The target was a DUF523 domain-containing protein.

Target sequence: MNILVSACLLGLNCRYSGDGKYIKELEELKGKVHLIPVCPEQLGGLPTPRNPVELKLGKAFDKEGRDCTEQFCKGAEEVCKLAEYFECTAAILKANSPSCGYGQIYDGSFQGKLIQGNGMTAEILAKRGVKIFSEKNLEELKVCIDEES

Starting minibinder sequence: GKHLKEIDHEFFNEFVDFLKEKLGLKDDDKFYALKRDLNDFSGIIGLNDEYANEFFEKLEEALGDEYEDAAEEFFKEKGYYDEYKEAFEKYKAQ

A model of the two together, with the target as the first chain:
């Protein structure tokens, strides 16, 4: 079973701030599944570090008002290529991210306000039938893995 | 509840805004990053020493030791003083 994972959750320093978000609980999946690391924003050509981005009206703007929508779309397309190549049926995506968030994202005001919505990569993957998890609900993923074994 | 794990993102937004007012912080990129980092703790089940360590590490990275008195005041006012103090003392003992 091949699962996409936001690379920062494995400790890769690819977040906008230039750090990672290592999630120790992911170590429990080693040997049970194959984790395919992705960073959609880097795959779309954005640097690390970079200005933070929030989505507004279907577009991605950084905190200085620069339009990053093209890079976000490109990154989502590259992730979809990997999902297809590795036949990924699930993804573990960083919560609240403008690329990877599922169910909640920041509202485009840069004020820390969360609204209902999906990041651009998470949205496309979900529409293709990929089941989306995050670092916040790994227990649900473990149940899913056990049911397929 | 006794655990930070069930505190939502609005609680952490209030916390960071409280720190901003108490410490006279600028509304800059460091402040934005702190607010986003602390929102990552909302909704997390099973908060443990590693999550508590990360919480305090983010505060120290952004604010040095200046947060300590204001944070204690905030958690006391919110009814989480014992939980906060226990976690903070564990962190400082490392």
């Amino acid at each position: 079973m091949n699962i996409l994972v936001s690379a920062c959750l494995l400790g890769l320093n690819c977040r906008y701030s230039g750090d990672g978000k290592y999630i120790k609980e992911l170590e429990e999946l080693k040997g049970k599944v194959h984790l395919i690391p992705v960073c959609p924003e880097q795959l779309g050509g954005l640097p690390t570090p970079r200005n933070p981005v929030e989505l507004k009206l279907g577009k991605a703007f950084d905190k200085e008002g620069r339009d990053c929508t093209e890079q976000f779309c490109k990154g989502a397309e590259e992730v979809c290529k990997l999902a297809e190549y590795f036949e990924c049926t699930a993804a573990i995506l960083k919560a609240n991210s403008p690329s990877c968030g599922y169910g909640q994202i920041y509202d485009g005001s840069f004020q820390g306000k969360l609204i209902q919505g999906n990041g651009m990569t998470a949205e496309i993957l979900a529409k293709r039938g990929v089941k989306i998890f995050s670092e916040k609900n790994l227990e649900e993923l473990k149940v899913c893995i056990d049911e397929e074994s | 509840g006794k655990h930070l794990k069930e505190i939502d993102h609005e609680f952490f937004n209030e916390f960071v805004d409280f720190l901003k007012e108490k410490l006279g912080l600028k509304d800059d990129d460091k402040f934005y990053a702190l607010k986003r980092d602390l929102n990552d703790f909302s909704g997390i089940i099973g908060l443990n020493d590693e999550y508590a360590n990360e919480f305090f590490e983010k505060l120290e990275e952004a604010l040095g030791d200046e947060y300590e008195d204001a944070a204690e005041e905030f958690f006391k006012e919110k009814g989480y003083y014992d939980e906060y103090k226990e976690a903070f003392e564990k962190y400082k003992a490392q």

All structures and binding effects described here were predicted by computation, and none was measured.

The predicted binding call for the binder mutant Tyr51→Phe/Glu54→His was no change. In helix 3, Tyr51 had only grazed target Glu25, while binder Glu54 had formed a salt bridge with target Lys21. Neither replacement kept a steady contact, which suggested that this salt bridge was dispensable. The starting design remained the parent.

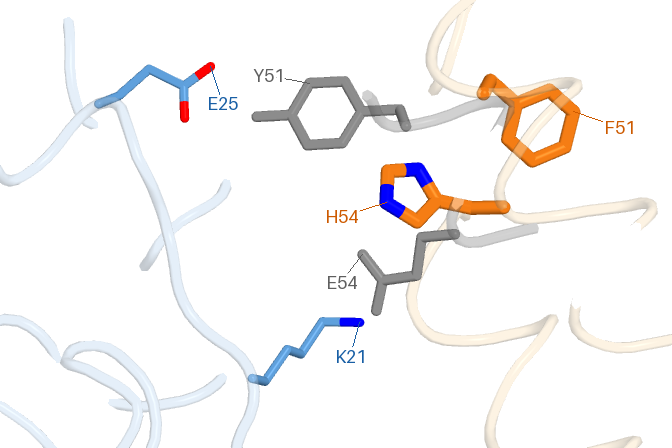
Tyr51→Phe/Glu54→His near target Lys21 and Glu25, with old side chains in gray, new ones in orange and target residues in blue. In every panel, a dashed line is a polar contact in that particular model; the text follows the consensus of the predictions, so the two can differ.

When Tyr32→Arg was made, predicted recognition of the target deteriorated. From helix 2, Tyr32 had packed against target Pro52, Lys63 and Phe110 and hydrogen-bonded to target Glu54. The mutant had no reliable bound pose, perhaps because a flexible, charged side chain could not replace a flat ring on that surface.

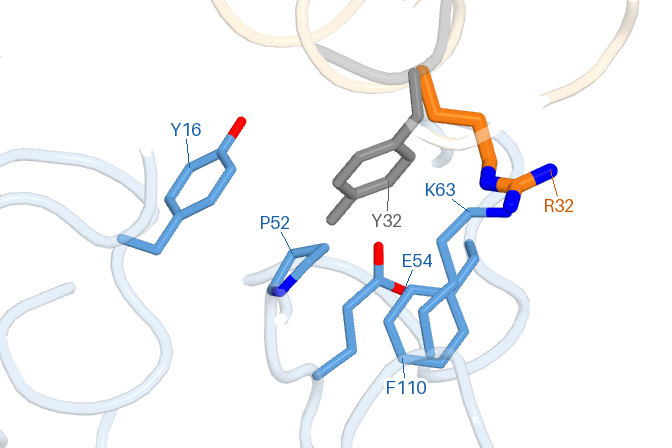
Tyr32→Arg laid onto the parent's pose, with target Tyr16, Pro52, Glu54, Lys63 and Phe110.

Arg36→Lys/Asp40→Pro probably impaired binding, according to the prediction. In helix 2, Arg36 had rested on target Tyr16 and Tyr106, and Asp40 had packed against target Lys21 and paired with target Lys94. The mutant could not be placed with confidence. Lysine lacks arginine's flat guanidinium group, and proline both removes a negative charge and tends to break helices, so either substitution could have been responsible.

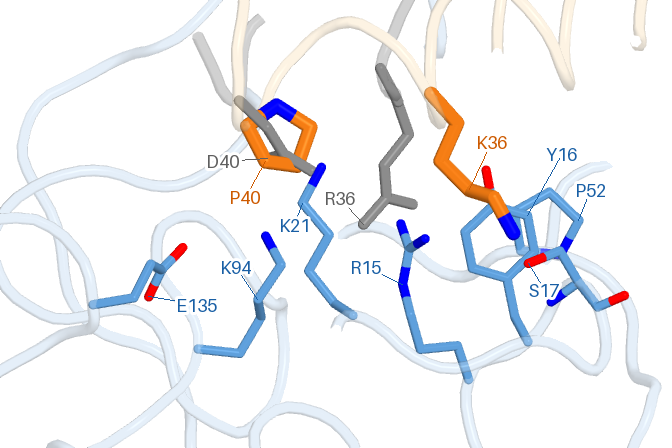
Arg36→Lys/Asp40→Pro laid onto the parent's pose, near target Arg15, Tyr16, Lys21 and Lys94.

Modeling suggested that, upon Ala33→His/Asp69→Lys, the binder gained a great deal of affinity. Ala33 in helix 2 had scarcely reached target Tyr16, whereas histidine packed against it and formed a hydrogen bond. Elsewhere, binder Asn39 gained a backbone hydrogen bond to target Lys136, and binder Tyr51 engaged target Lys24 and Glu25. Some contacts lapsed, including those from binder Asn13 to target Gly112 and from binder Asp37 to target Arg15. Position 69 in helix 4 had no lasting contact with either side chain, so the polar ring of His33 was the likelier cause, although it was not tested alone. This mutant became the parent.

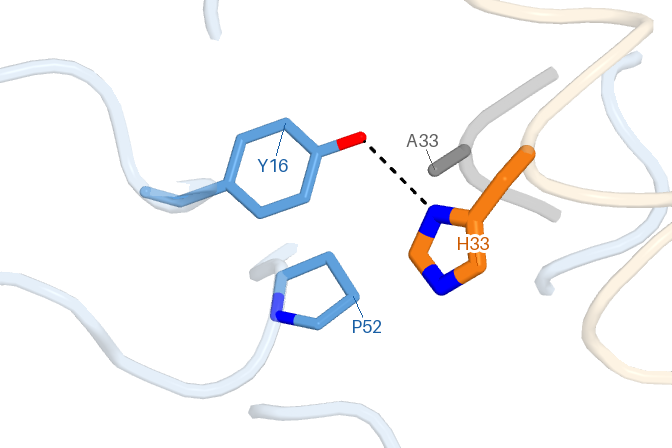
Ala33→His beside target Tyr16 and Pro52.

The Lys35→Arg/Tyr51→Ile mutant was predicted to bind far less avidly than the parent. Arg35 in helix 2 preserved lysine's hydrogen bond to the backbone of target Gln111 and its packing against target Gly112. Tyr51, however, had by now been packing against target Ile23 and Glu25 and hydrogen-bonding to target Glu25 and the Lys24 backbone. Isoleucine, shorter and without a hydroxyl, only brushed target Tyr22 and Ile23. Tyr51 may have mattered more once it was engaged than in the starting design, though a cost from Arg35 could not be excluded.

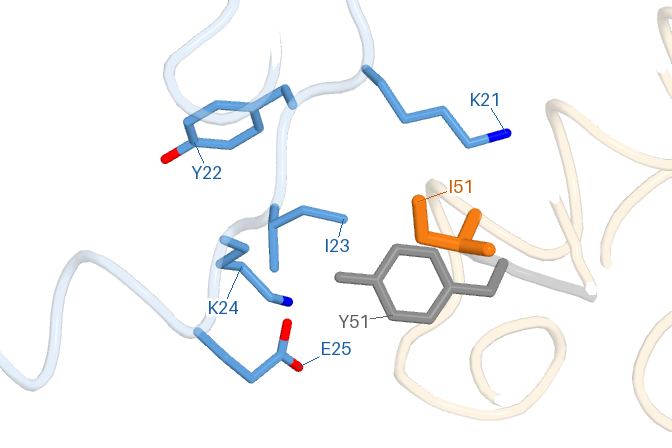
Tyr51→Ile beside the target stretch from Lys21 to Glu25.

The computed verdict on Lys30→Met/Phe41→Leu was improved binding. Within helix 2, position 30 made no steady contact before or after, and Leu41, like phenylalanine, only skimmed target Lys21 and Lys136. These contacts did not explain the gain. It may have been indirect, since hydrogen bonds appeared from binder Asn13 to the backbone of target Gly112 and from binder Ser42 to target Lys136. Both substitutions were carried forward.

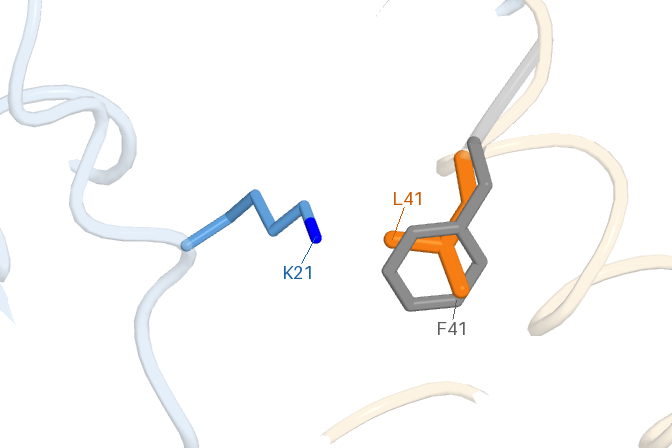
Phe41→Leu near target Lys21.

For Asp29→Glu/Leu47→Ile, the predicted call was no change in binding. Asp29 in helix 2 had formed a salt bridge with target Lys63, which the longer glutamate hardly touched, while loop residue 47 still packed against target Glu25. Binder Tyr32 also lost its packing with target Pro52. These losses appeared tolerable, but the parent was kept.

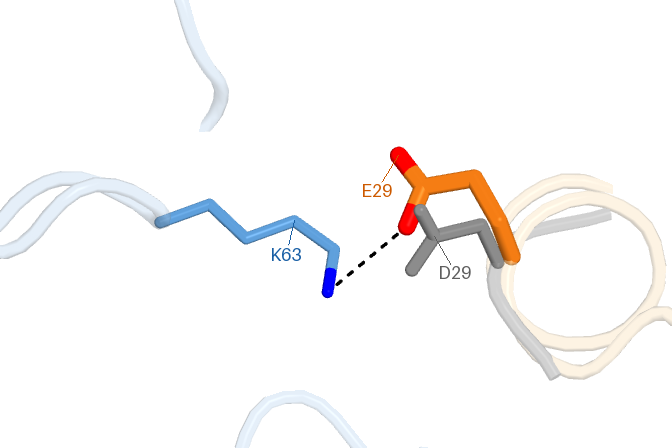
Asp29→Glu near target Lys63.

With Lys35→Arg/Arg36→Asn in place, recognition of the target was expected to deteriorate sharply. Arg35 engaged target Gln111 and Gly112, which lysine touched only lightly in this parent. Asn36 hydrogen-bonded to target Arg15 and Tyr16 and still packed against that tyrosine, but lost arginine's contact with target Tyr106. New hydrogen bonds apparently could not make up for a long side chain spanning both rings, although Arg35 again shared the suspicion.

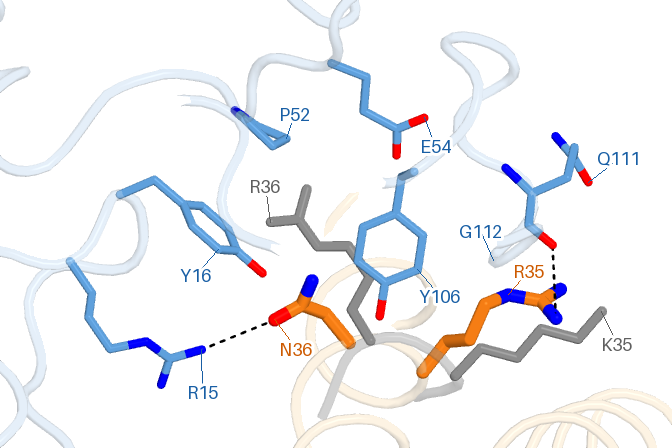
Lys35→Arg/Arg36→Asn with target Arg15, Tyr16, Tyr106, Gln111 and Gly112.

Arg36→Pro/Leu41→Tyr probably impaired binding severely, as modeled. Arg36 had lain against target Tyr16 and Tyr106, with Leu41 at the fringe of the interface, and no dependable pose emerged for the mutant. Proline plausibly removed that packing and distorted helix 2 as well, but its effect was not separated from that of Tyr41.

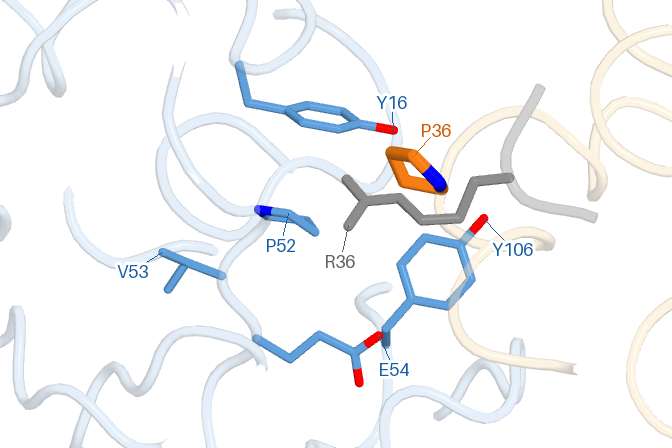
Arg36→Pro with target Tyr16, Pro52, Val53, Glu54 and Tyr106.

Modeling suggested that, upon Asp40→Leu/Leu41→Arg, the binder lost much of its affinity. Asp40 had formed salt bridges with target Arg15 and Lys94, and Leu41 had lain just within reach of target Lys21 and Lys136. The mutant's pose was uncertain. Removing a negative charge and adding a positive one was presumably a poor match for this basic patch.

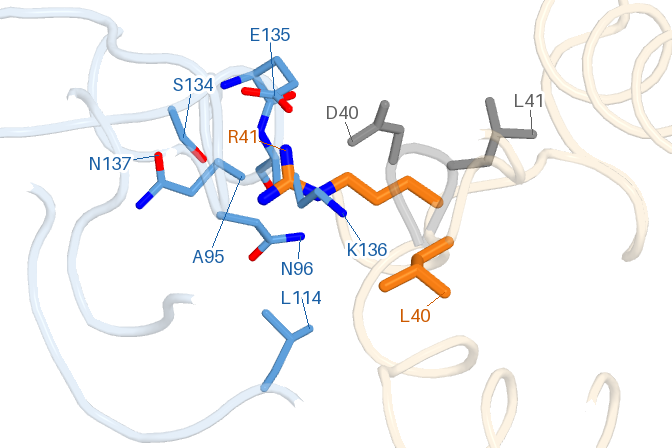
Asp40→Leu/Leu41→Arg laid onto the parent's pose, near target Asn96, Leu114, Glu135 and Lys136.

The His33→Leu/Leu41→Tyr mutant was expected to bind less avidly than the parent. His33 had packed against target Pro52 in this parent, and leucine packed against both that proline and target Tyr16. Tyr41 turned a glancing contact with target Lys21 into packing and a hydrogen bond. However, binder Lys58 came close to the like charge of target Arg15, and binder Tyr51 lost its hydrogen bond to the backbone of target Lys24. These more distant costs may have outweighed the added contacts.

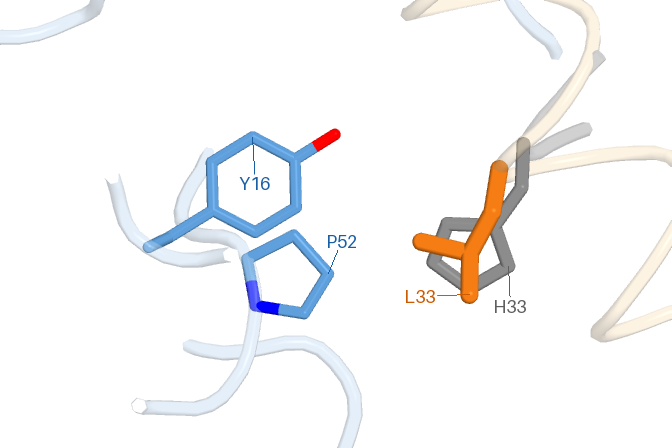
His33→Leu beside target Tyr16 and Pro52.

The predicted verdict on Ser42→Ala was improved binding. This loop residue kept its backbone hydrogen bond to target Lys136 and gave up the one made by its hydroxyl, so the contacts alone did not account for the gain. Possibly the hydroxyl cost more to strip of water than its bond repaid. The mutant became the parent.

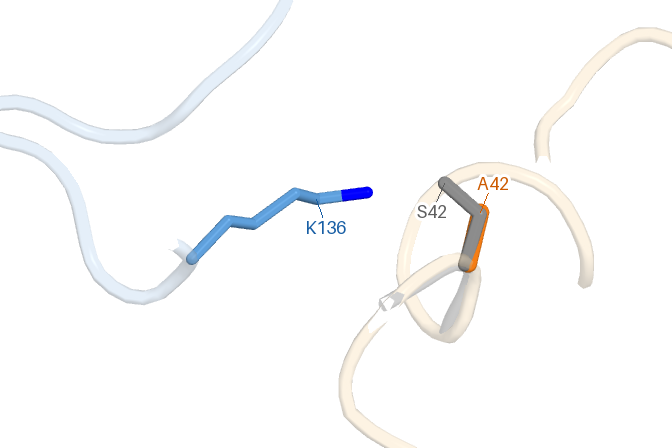
Ser42→Ala beside target Lys136.

The computed binding call for Glu10→Lys/Leu47→Lys was no change. Position 10 in helix 1 had no persistent contact with either charge. Lys47 exchanged leucine's packing against target Glu25 for a hydrogen bond to the backbone of target Lys136. Binder Asn39 gained contacts with target Gly112 and Leu114, while binder Tyr51 lost its bond to target Lys24. The trades seemed to cancel, and neither substitution was kept.

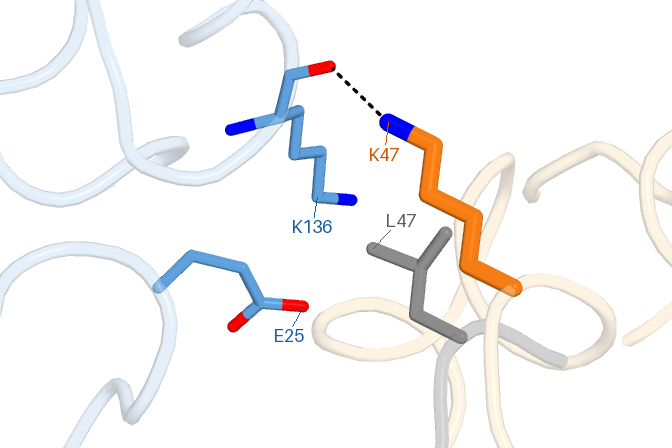
Leu47→Lys with target Glu25 and Lys136.

Once Arg36→His was made, predicted recognition of the target deteriorated greatly. Histidine still packed against target Tyr16 and Tyr106, but neighboring binder Lys35 lost its hold on target Gln111 and Gly112. This single substitution indicated that touching both tyrosines was not enough. Arginine's combination of reach, charge and a flat guanidinium group probably mattered, consistent with the losses in mutants carrying lysine, asparagine or proline here.

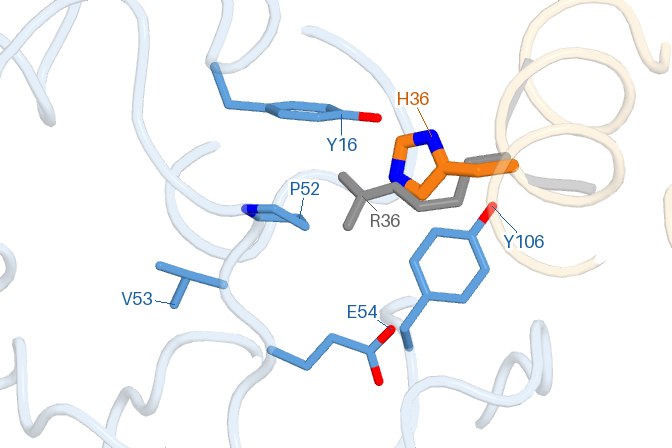
Arg36→His with target Tyr16, Pro52, Val53, Glu54 and Tyr106.

Glu83→Asp probably made no difference to binding, by the prediction. Neither acidic side chain at this helix 5 position contacted the target steadily. Contacts from binder Lys35 to target Gln111 and from binder Leu47 to target Glu25 dropped away without evident cost, and the parent stayed.

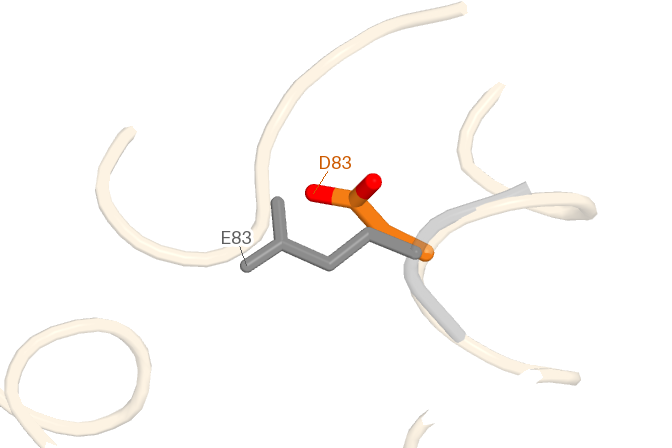
Glu83→Asp, with no target residue close enough to be drawn.

Modeling suggested that, upon Phe31→Leu/Lys85→Phe, the binder retained its affinity. Positions 31 in helix 2 and 85 in helix 5 had no stable target contact before or after. Binder Lys35 again lost its hydrogen bond to target Gln111, so losing that bond alone was unlikely to explain the Arg36→His result. The substitutions were not adopted.

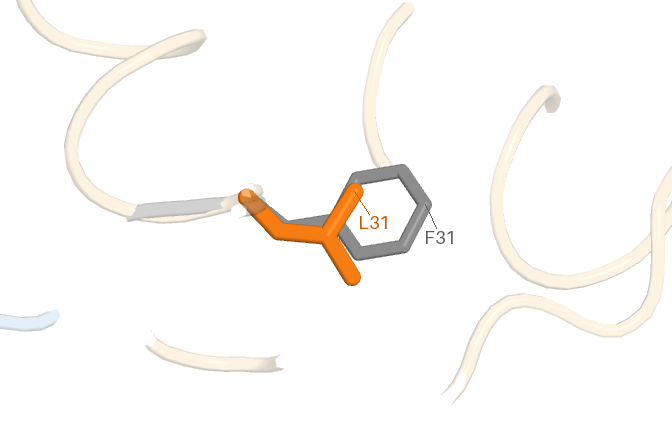
Phe31→Leu, with no target residue near enough to be shown.

The best design carried Lys30→Met/Ala33→His/Phe41→Leu/Ser42→Ala/Asp69→Lys. It had a confidently modeled interface and was predicted to bind far better than the starting design.

Final sequence: GKHLKEIDHEFFNEFVDFLKEKLGLKDDDMFYHLKRDLNDLAGIIGLNDEYANEFFEKLEEALGDEYEKAAEEFFKEKGYYDEYKEAFEKYKAQ

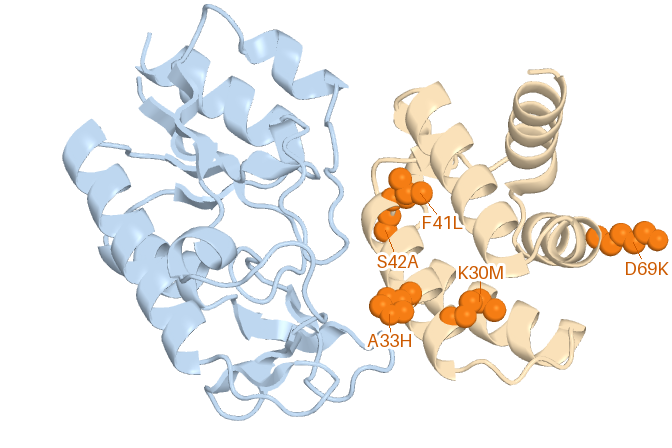
The final complex, with the target in pale blue, the binder in pale orange and side chains that differ from the start as orange spheres.

The predictions favored a binder whose helix 2 carried the interface: Tyr32 against target Pro52, Lys63 and Phe110, a polar ring such as His33 beside target Tyr16, Arg36 across target Tyr16 and Tyr106, and an acidic Asp40 facing target Arg15 and Lys94. Around this core they favored leucine at binder position 41, a small alanine at 42 with its backbone bonded to target Lys136, and tyrosine at 51 along target Ile23 to Glu25. Of these preferences, only those at 32, 36 and 42 rested on single substitutions. Binder positions 29, 47 and 54 tolerated the changes tried, as did 10, 31, 83 and 85 outside the interface. The predictions argued against replacing Tyr32 or Arg36, putting proline in helix 2, bringing positive charge to the target's basic patch, and assuming that extra contacts would mean tighter binding.